# Reshaping a minibinder for a Bacillaceae VCBS repeat protein

The starting design is a helical minibinder of 90 residues, modelled against a VCBS repeat-containing protein from Bacillaceae, or possibly one domain of it.

Target sequence: MNTEKAYASDRVVLLSIPSDIWYKRVYLIADKKSWMDYENFTVQIGDRGEFVYNFPDWYHGKYEPALYNEDISGDSLEDVIIVLNNDKAGIGNPLRDIHILNQIRDPYQKYVEAPVEPINLITDRLVKIEQHGNLVRILADNKKYEIDISKYDFSNPRDPYVSIDTIEYSIENGTLIGIVNVYVVRDDSVYGGYLGHLKIDYFWAGQMYKAKSITFKEHEPEKN

Starting binder sequence: GSDFKKYSADTQDTVLSPLSLEDPKAFKKARQKNHPGLKGPPETRAKIFKLFIEEFKDLSKEKRERALERVKDDPDALKLLKEVYEYLDS

The two are predicted to dock like this:
């Protein structure tokens, strides 16, 4: 690589949400520093810049980002949901940064960034995992799940854990959903033994999005 | 054979990113197999990288070329992705 000066970054639309209604169109705008390296974000709502918010400290690296414009706060006003990827967690495993802009009307129409309860605090508060021999017990939101881990072909499966770095976000019927994986440590692989996932249903609690409920779904190994 | 451990974690992720765009289901399957947040010496990282790329062995020729085009301006990533394809075809 020679020592030529770096090129100036381009200002690009990373993602957008179309609409037949021009003042509802959403544009996620950033400085593109290189392939999959984006900084200095702006969220624009409306083709004429009806709402423009600058987020100079947001970053997006590798893998797919996400953008939604849906009512998740329960007030019939669409909220803007942005999921960006920080690639510092490990190879192939982007660390998700979620940003939510709630639309509010009082005292005047604007969008306000709304905090989301951190996944580690949710799991610390609502999830306990115990192991007794080949039996793993998960207590999630006062519901008990039992897994016989001998049915998985893992060598010496032990020390079950929630891998909070696996968090994936989606929206189902106006509800923000978080999915996070549960594993065991195993001797026969450098990676964890997948047991299943926790599903977190969020709600707007008036000052932040909090876990409303959490359930566990076991991963059934392939049968034969 | 390629052992991939000589490539940096950033170069490995630069290769995995366009592959994940071409086959999101394969990427999701690979992530479930992988212990997220596991960081280790180059040998461990190369084993994890191999597990990821194996899920993309069935990419079409057209999808493989699109991934190459996306990294064409990154010499290390371009070199690695070509080695990945040689490995998958061997």
């Amino acid at each position: 690589m020679n020592t030529e000066k770096a090129y100036a970054s381009d200002r690009v639309v990373l993602l957008s949400i179309p609409s037949d209604i021009w003042y509802k169109r959403v544009y996620l705008i950033a400085d593109k520093k290189s392939w999959m390296d984006y900084e200095n974000f702006t969220v624009q709502i409306g083709d004429r810049g009806e709402f423009v918010y600058n987020f100079p400290d947001w970053y997006h690296g590798k893998y797919e980002p996400a953008l939604y414009n849906e009512d998740i706060s329960g007030d019939s006003l669409e909220d803007v949901i942005i999921v960006l990827n920080n690639d510092k967690a490990g190879i192939g495993n982007p660390l998700r940064d979620i940003h939510i802009l709630n639309q509010i009307r009082d005292p005047y129409q604007k969008y306000v960034e709304a905090p989301v309860e951190p996944i580690n605090l949710i799991t610390d508060r609502l999830v306990k995992i115990e192991q007794h021999g080949n039996l793993v017990r998960i207590l999630a939101d006062n519901k008990k799940y039992e897994i016989d881990i001998s049915k998985y072909d893992f060598s010496n499966p032990r020390d079950p854990y929630v891998s909070i770095d696996t968090i994936e976000y989606s929206i189902e019927n106006g509800t923000l959903i978080g999915i996070v994986n549960v594993y065991v440590v195993r001797d026969d692989s450098v990676y964890g033994g997948y047991l299943g996932h926790l599903k977190i249903d969020y709600f707007w609690a008036g000052q932040m999005y909090k876990a409303k409920s959490i359930t566990f779904k076991e991963h059934e190994p392939e049968k034969n | 054979g390629s052992d991939f451990k000589k490539y940096s974690a950033d170069t490995q992720d630069t290769v995995l990113s366009p592959l994940s765009l071409e086959d999101p289901k394969a990427f999701k399957k690979a992530r479930q197999k992988n212990h997220p947040g596991l960081k280790g010496p180059p040998e461990t990282r190369a084993k994890i990288f191999k597990l990821f790329i194996e899920e993309f062995k069935d990419l079409s020729k057209e999808k493989r070329e699109r991934a190459l085009e996306r990294v064409k301006d990154d010499p290390d990533a371009l070199k690695l992705l070509k080695e990945v394809y040689e490995y998958l075809d061997s």

The binder sits mostly on target loops. Its helix 1 lies along the target's Trp35, Lys62 and Tyr63, while helix 2 and the following loop reach Gly92, Asn93, Glu168, Tyr183 and Tyr194. Helix 3 meets the target's Ile91, Gly92 and Tyr191, and helix 4 touches its Trp35.

Every structure and outcome here is a prediction, with no measured affinity behind it. Each mutant is built on the current lead, the best design so far, and compared with it. Mutations always refer to the binder.

## 1. What does F27Y+R70K do?

Phe27, in helix 2, rests against the target's Tyr63 and Gly92. Arg70, in helix 4, leans on the target's Trp35. The mutations add a hydroxyl to the ring and trade one positive side chain for another.

Result: The modelled interface improves, and this mutant becomes the current lead. Tyr27 keeps the Tyr63 contact and hydrogen bonds to the Gly92 backbone, while the backbone of Lys70 bonds to Trp35. The binder's Thr14 and Val71 also reach Trp35, though Leu21 leaves it and Arg31 loses its own bond to Gly92. The new hydrogen bonds plausibly help, but neither mutation can be credited alone.

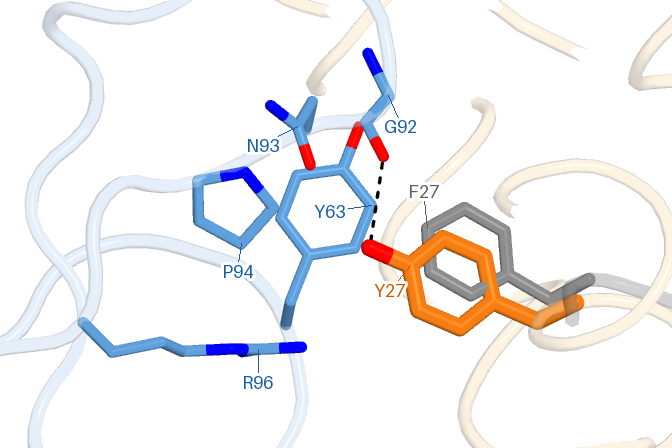
F27Y beside the target's Tyr63, Gly92 and Asn93, with the old side chain in gray, the new one in orange and target residues in blue. In every panel, a dashed line is a polar contact in that particular model; the discussion ignores those that don't recur across predictions.

## 2. How does helix 1 respond to P18E+S20A?

Pro18 sits against the target's Trp35, and Ser20 against its Tyr63. This mutant adds a negative charge and removes a hydroxyl.

Result: The pair is computed to be strongly unfavorable, and the binder no longer has a reliable placement. A carboxylate may be a poor partner for the tryptophan ring, although the change at position 20 could also be responsible.

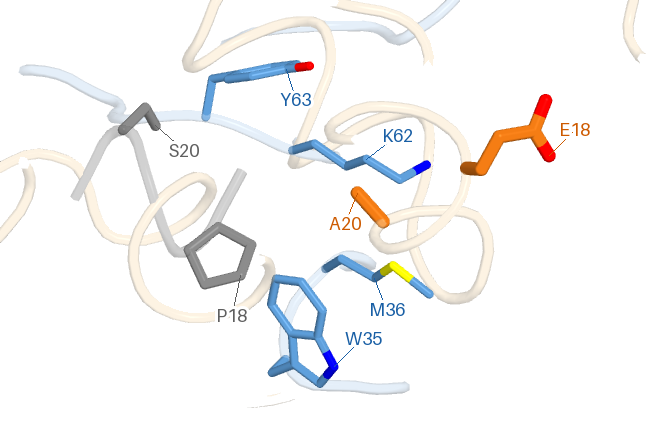
P18E+S20A overlaid on the lead's pose, near the target's Trp35, Met36, Lys62 and Tyr63.

## 3. What happens with Y27L?

Tyr27 contacts the target's Tyr63 and hydrogen bonds to its Gly92 backbone. Leucine is hydrophobic but has no ring or hydroxyl.

Result: Y27L is predicted to destabilize the complex severely, leaving its arrangement uncertain. The starting phenylalanine held a pose without a hydroxyl, so the ring is probably the more important loss.

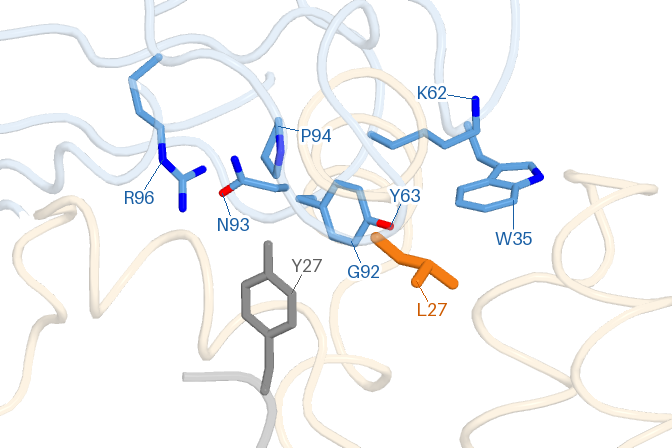
Y27L superimposed on the lead's pose, with the target's Tyr63, Gly92 and Asn93.

## 4. How does H35R fare in the loop?

The binder's His35, in the loop after helix 2, hydrogen bonds to the target's Tyr161 and nestles against both that residue and Tyr191. Arginine is longer and carries a full positive charge.

Result: The modelled interface deteriorates sharply, with no dependable docking position. A compact ring that can both stack and hydrogen bond may suit these tyrosines better than a long, flexible chain.

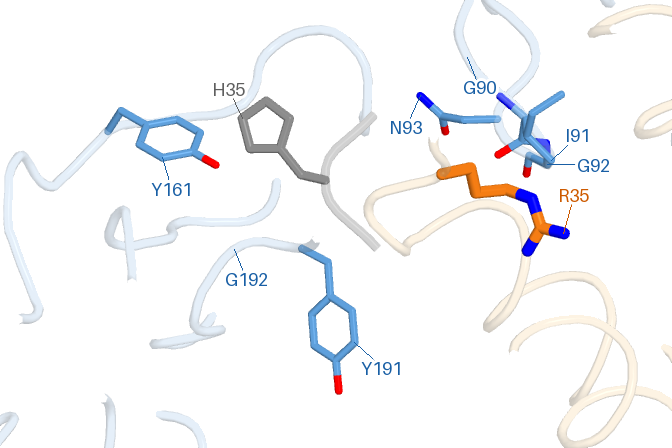
H35R placed in the lead's pose, near the target's Tyr161 and Tyr191.

## 5. What is the effect of D74L?

Asp74 lies in a binder loop and only grazes the target's Met36. Leucine puts a hydrophobic group near that methionine.

Result: The mutation is predicted to be highly deleterious, and the binding geometry becomes unclear. So faint a contact does not explain the loss. The aspartate might support the binder's own shape, as aspartates in turns often do.

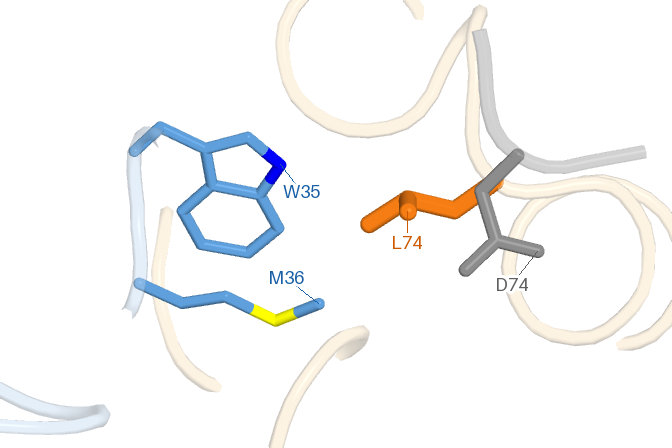
D74L overlaid on the lead's pose, beside the target's Trp35 and Met36.

## 6. What does F52M do in helix 3?

Phe52 lies against the target's Gly92. Methionine keeps the position nonpolar but makes it more flexible.

Result: F52M is computed to be very unfavorable, and no trustworthy pose emerges. Glycine leaves its backbone exposed, and a flat ring may cover it better. The phenylalanine could also be bracing the binder's helices.

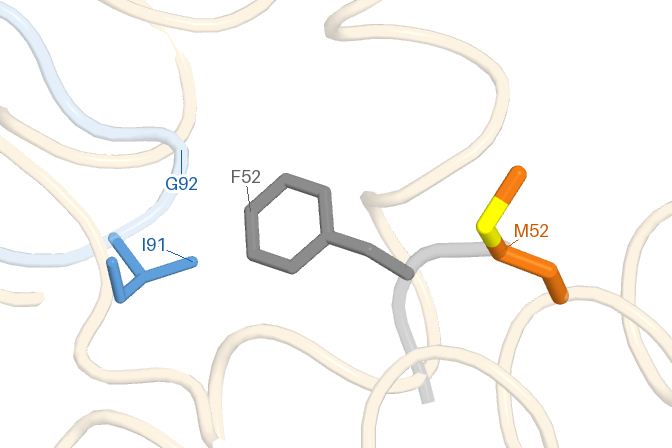
F52M set into the lead's pose, next to the target's Ile91 and Gly92.

## 7. How does the loop respond to L38E?

The binder's Leu38 makes a hydrophobic contact with the target's Val190. Glutamate brings a negative charge to that spot.

Result: The change is predicted to destabilize the complex greatly, and the binder's position is unresolved. Valine cannot compensate a charge, so the likely cost is holding a carboxylate against a nonpolar surface.

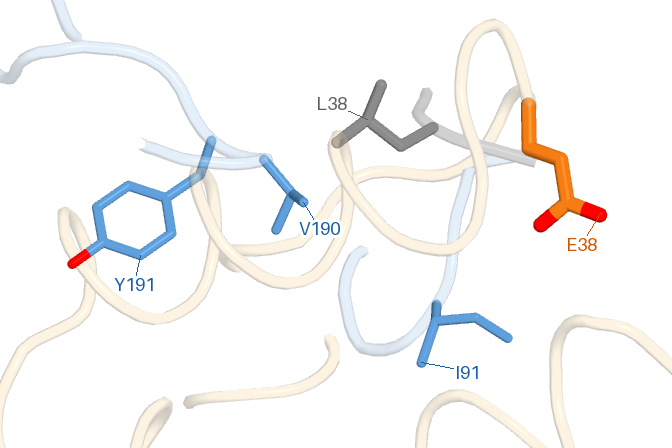
L38E superimposed on the lead's pose, with the target's Ile91, Val190 and Tyr191.

## 8. What comes of Q32F+F52K?

Gln32, in helix 2, touches the target's Tyr194 and bonds through its backbone to Tyr183. Phe52 covers the target's Gly92. One position gains a ring, and the other exchanges its ring for a charge.

Result: The modelled interface deteriorates badly, with no credible docked arrangement. Since methionine also fares poorly at position 52, losing that phenylalanine may be explanation enough. The effect of Q32F alone is unknown.

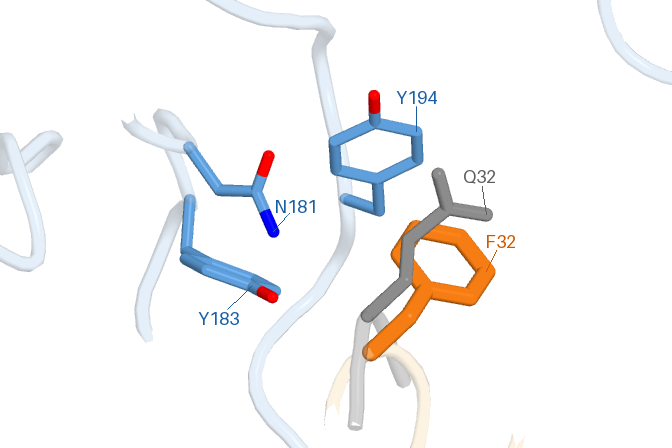
Q32F near the target's Asn181, Tyr183 and Tyr194.

## 9. What happens with Y27W?

Tyr27 spans the target's Tyr63 and Gly92 backbone. Tryptophan is also aromatic and can donate a hydrogen bond, but it is bulkier.

Result: Y27W is predicted to be strongly deleterious, and the model cannot settle on a pose. Aromatic character is apparently not enough. Together with the leucine result, this suggests a site shaped for a single six-membered ring.

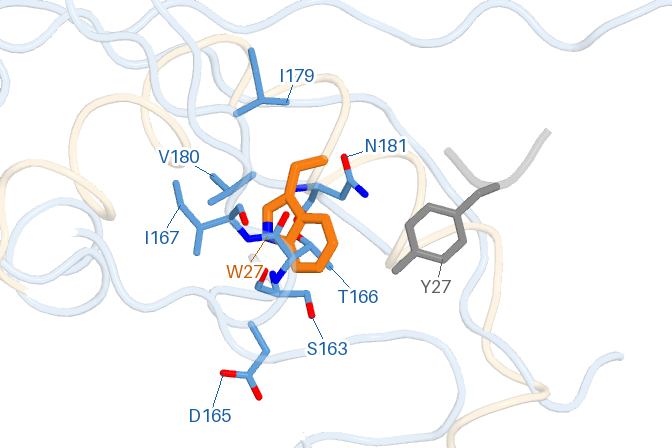
Y27W overlaid on the lead's pose, with the target's Ser163, Asp165, Thr166 and Asn181 among the residues drawn.

## 10. How does N34I+L38P fare?

In the loop after helix 2, Asn34 brushes the target's Tyr183 and Tyr191, while Leu38 meets its Val190. Isoleucine and proline both restrict the shapes a backbone can take.

Result: This combination is computed to be markedly unfavorable, leaving the binder's location in doubt. It may distort the loop or simply give up the leucine contact, as L38E does. The two mutations cannot be judged separately.

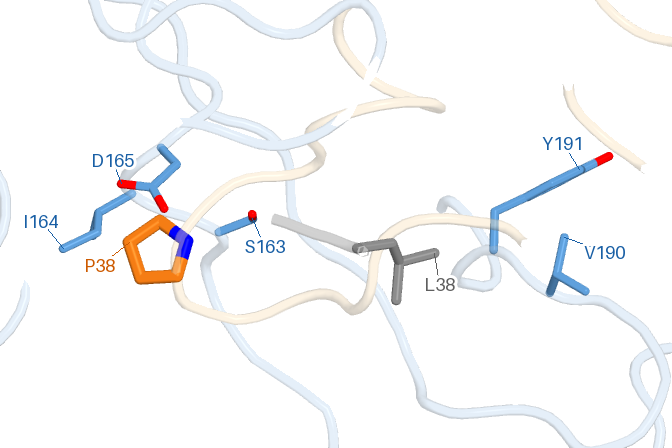
L38P placed in the lead's pose, with the target's Asp165, Val190 and Tyr191.

## 11. What is the effect of L16K+L21Y?

In helix 1, Leu16 touches the target's Tyr63 and Leu21 touches its Glu64. The first becomes charged, and the second becomes a larger aromatic.

Result: The pair is predicted to destabilize the complex heavily, and no convincing pose remains. Lysine may cover Tyr63 less well, or tyrosine may crowd the helix against the target.

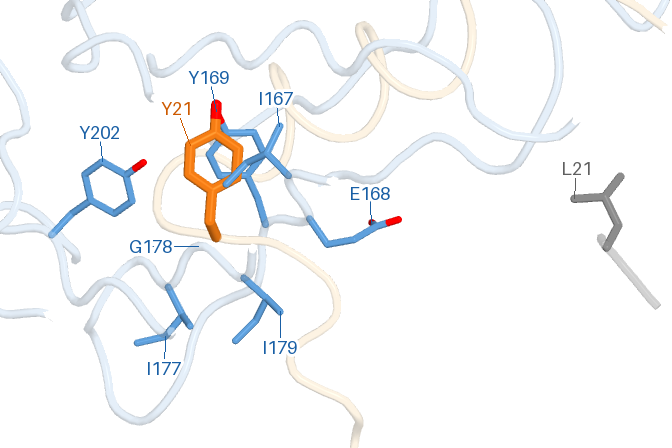
L21Y superimposed on the lead's pose, with the target's Ile167, Glu168, Tyr169 and Tyr202 among the residues drawn.

## 12. What does R31N+K33P do to helix 2?

Arg31 forms a salt bridge with the target's Glu168 and hydrogen bonds to Asn93 and the Thr166 backbone, despite lying near the target's positive Arg96. Lys33 rests on the target's Tyr191. Both replacements are shorter and uncharged.

Result: The modelled interface deteriorates steeply, and the docking becomes unreliable. Asparagine cannot form the salt bridge, and proline may disturb the end of the helix. Either could account for the outcome.

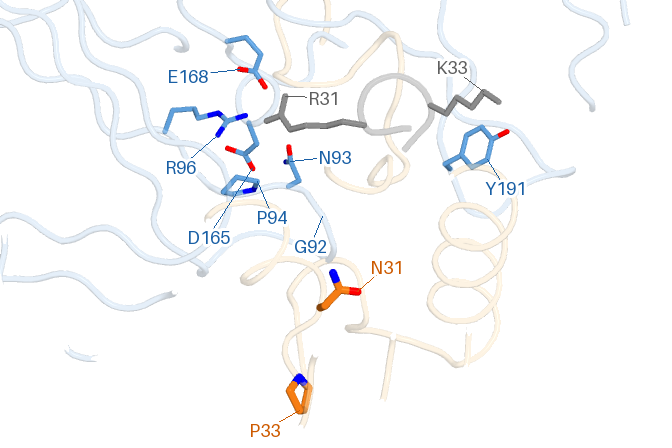
R31N+K33P set into the lead's pose, near the target's Asn93, Arg96, Glu168 and Tyr191.

## 13. How does Q32R fare?

Gln32 lies against the target's Tyr194, with its backbone bonded to Tyr183. Arginine adds length and a positive charge.

Result: Q32R is computed to be unfavorable, though less drastically than the preceding mutants. Arg32 keeps both interactions, and the binder's Pro36 gains contact with Tyr183. These contacts do not explain the decline.

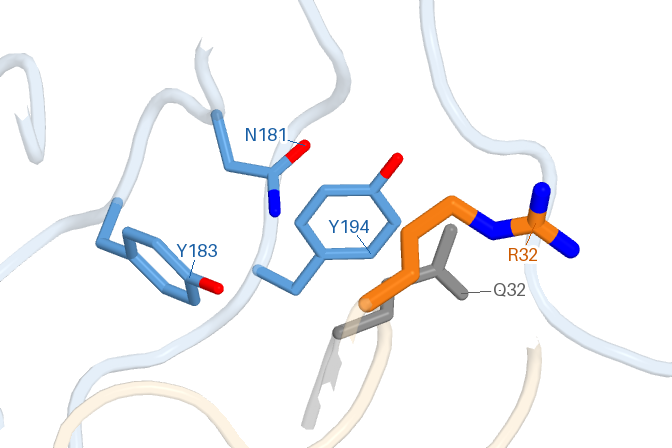
Q32R alongside the target's Asn181, Tyr183 and Tyr194.

## 14. What happens with N34Y?

The binder's Asn34 makes only glancing contact with the target's Tyr183 and Tyr191. Tyrosine offers a longer reach and a broad ring.

Result: N34Y is predicted to be beneficial and joins F27Y+R70K in the current lead. Tyr34 settles against Tyr191. Nearby, the binder's His35 gains contact with the target's Asn93 and Pro36 with Tyr183, while the more distant Asp13 forms a salt bridge with the target's Lys62. The ring probably turns a marginal contact into a useful one and helps seat the loop.

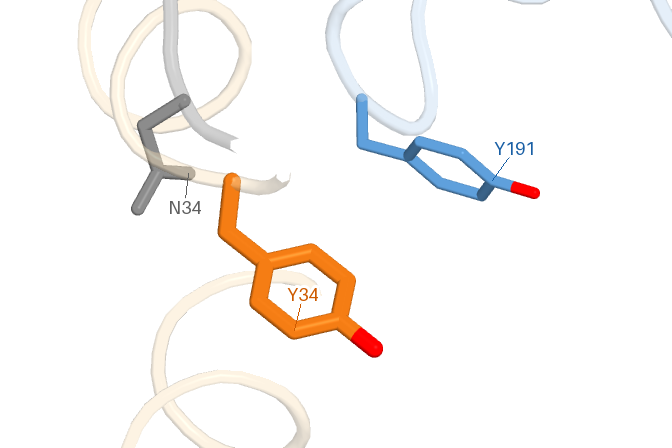
N34Y next to the target's Tyr191.

## 15. What comes of Y27R?

Tyr27 still touches the target's Tyr63 and bonds to its Gly92 backbone. Arginine can donate hydrogen bonds too, but from a flexible, charged chain.

Result: The mutation is predicted to destabilize the complex substantially, with no well-defined pose. Like leucine and tryptophan, arginine lacks the shape that phenylalanine and tyrosine share. Repulsion from the target's nearby Arg96 might add to the cost.

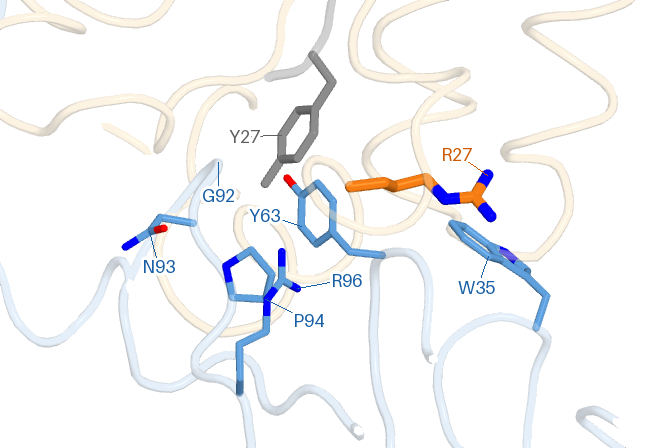
Y27R overlaid on the lead's pose, with the target's Tyr63, Gly92, Asn93 and Arg96.

## 16. What is the effect of T14V+K33N?

Thr14, in helix 1, touches the target's Trp35 and Met36. Lys33, in helix 2, now shares a backbone hydrogen bond with the target's Gly192. The mutations swap a hydroxyl for a methyl and shorten a charged side chain to a neutral one.

Result: The modelled interface deteriorates greatly, and the binder shifts. Val14 has no consistent partner, and Asn33 only skims the target's Tyr194, His219 and Glu222. The binder also loses the salt bridge from Asp10 to Lys62 and the bond from Arg31 to the Thr166 backbone. Either mutation might have unseated it.

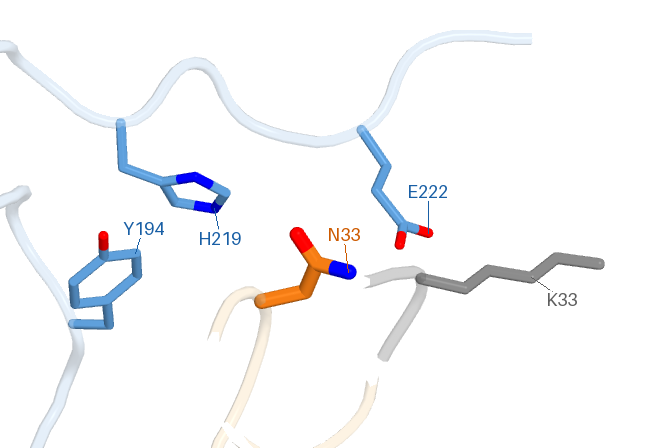
K33N near the target's Tyr194, His219 and Glu222, with the lead laid onto the mutant's pose.

## 17. What does P18A+T44A do?

Pro18, in helix 1, sits against the target's Trp35. Thr44, in helix 3, has only a faint contact with its Ser189. Both become alanine, which is small and favors helices.

Result: The pair is predicted to stabilize the complex and is carried forward. Ala18 keeps the Trp35 contact, and Ala44 stays marginal. The binder's Leu21 regains Trp35, and Pro24 reaches the target's Glu64. The backbone bond to Tyr183 passes from Gln32 to Arg31, which loses its bonds to Asn93 and Thr166.

Removing proline may let helix 1 sit better, although T44A could contribute. Alanine's compatibility here also fits the idea that charge was the problem in P18E+S20A.

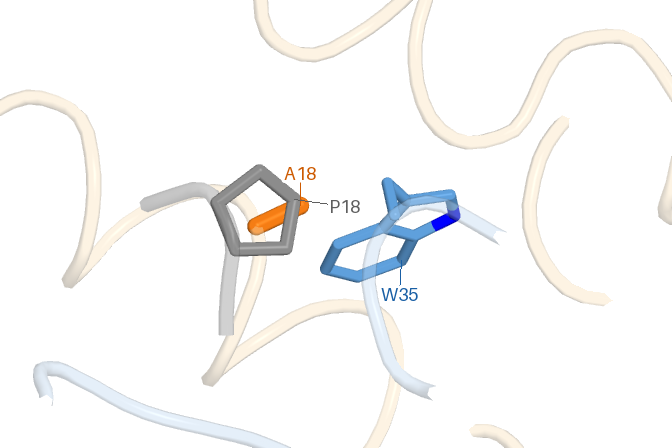
P18A beside the target's Trp35.

## What this target wants from a binder

The best design overall carries P18A+F27Y+N34Y+T44A+R70K. It is computed to be far more favorable than the start, and its interface is predicted with confidence.

Final binder sequence: GSDFKKYSADTQDTVLSALSLEDPKAYKKARQKYHPGLKGPPEARAKIFKLFIEEFKDLSKEKRERALEKVKDDPDALKLLKEVYEYLDS

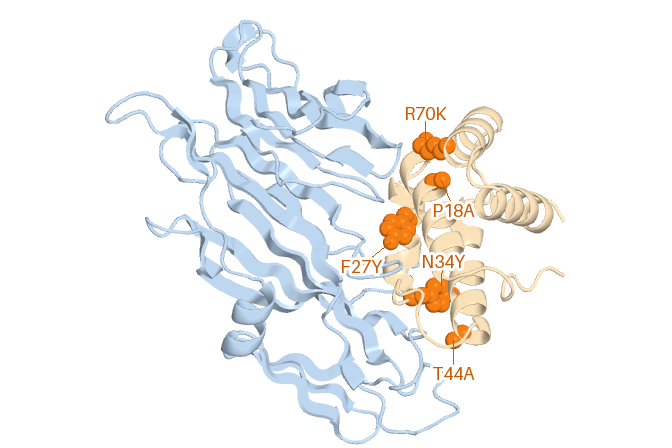
The final complex, with the target in pale blue, the binder in pale orange and side chains that differ from the start as orange spheres.

The predictions favor a helix 1 that fits closely around the target's Trp35, Lys62 and Tyr63. Acidic Asp10 and Asp13 pair with Lys62, while Asp13 and Ser17 hydrogen bond to Tyr63. Small or nonpolar side chains at binder positions 14, 16, 18, 20 and 21 cover the two aromatic rings, and Lys70 adds to the Trp35 contact.

The clearest preference is at binder position 27, for a six-membered ring against Tyr63, with tyrosine also able to bond to the Gly92 backbone. Further along, the favored design has Arg31 for the target's Glu168, neutral Gln32 against Tyr194 and aromatic Tyr34 against Tyr191, which the binder's hydrophobic Ile48 and Leu51 also touch. In the final model, the binder's His35 bonds to the target's Ser163 and Asp165, and Leu38 lies against Ile91 and Gly92.

The predictions argue against leucine, tryptophan or arginine at position 27, arginine at 32 or 35, and glutamate at 38. The prolines tried at 33 and 38 also look risky, though each came with another mutation. Finally, the models favor keeping Phe52 and Asp74. Neither is a notable target contact in the final design, yet replacing either one in an earlier lead is predicted to be strongly deleterious.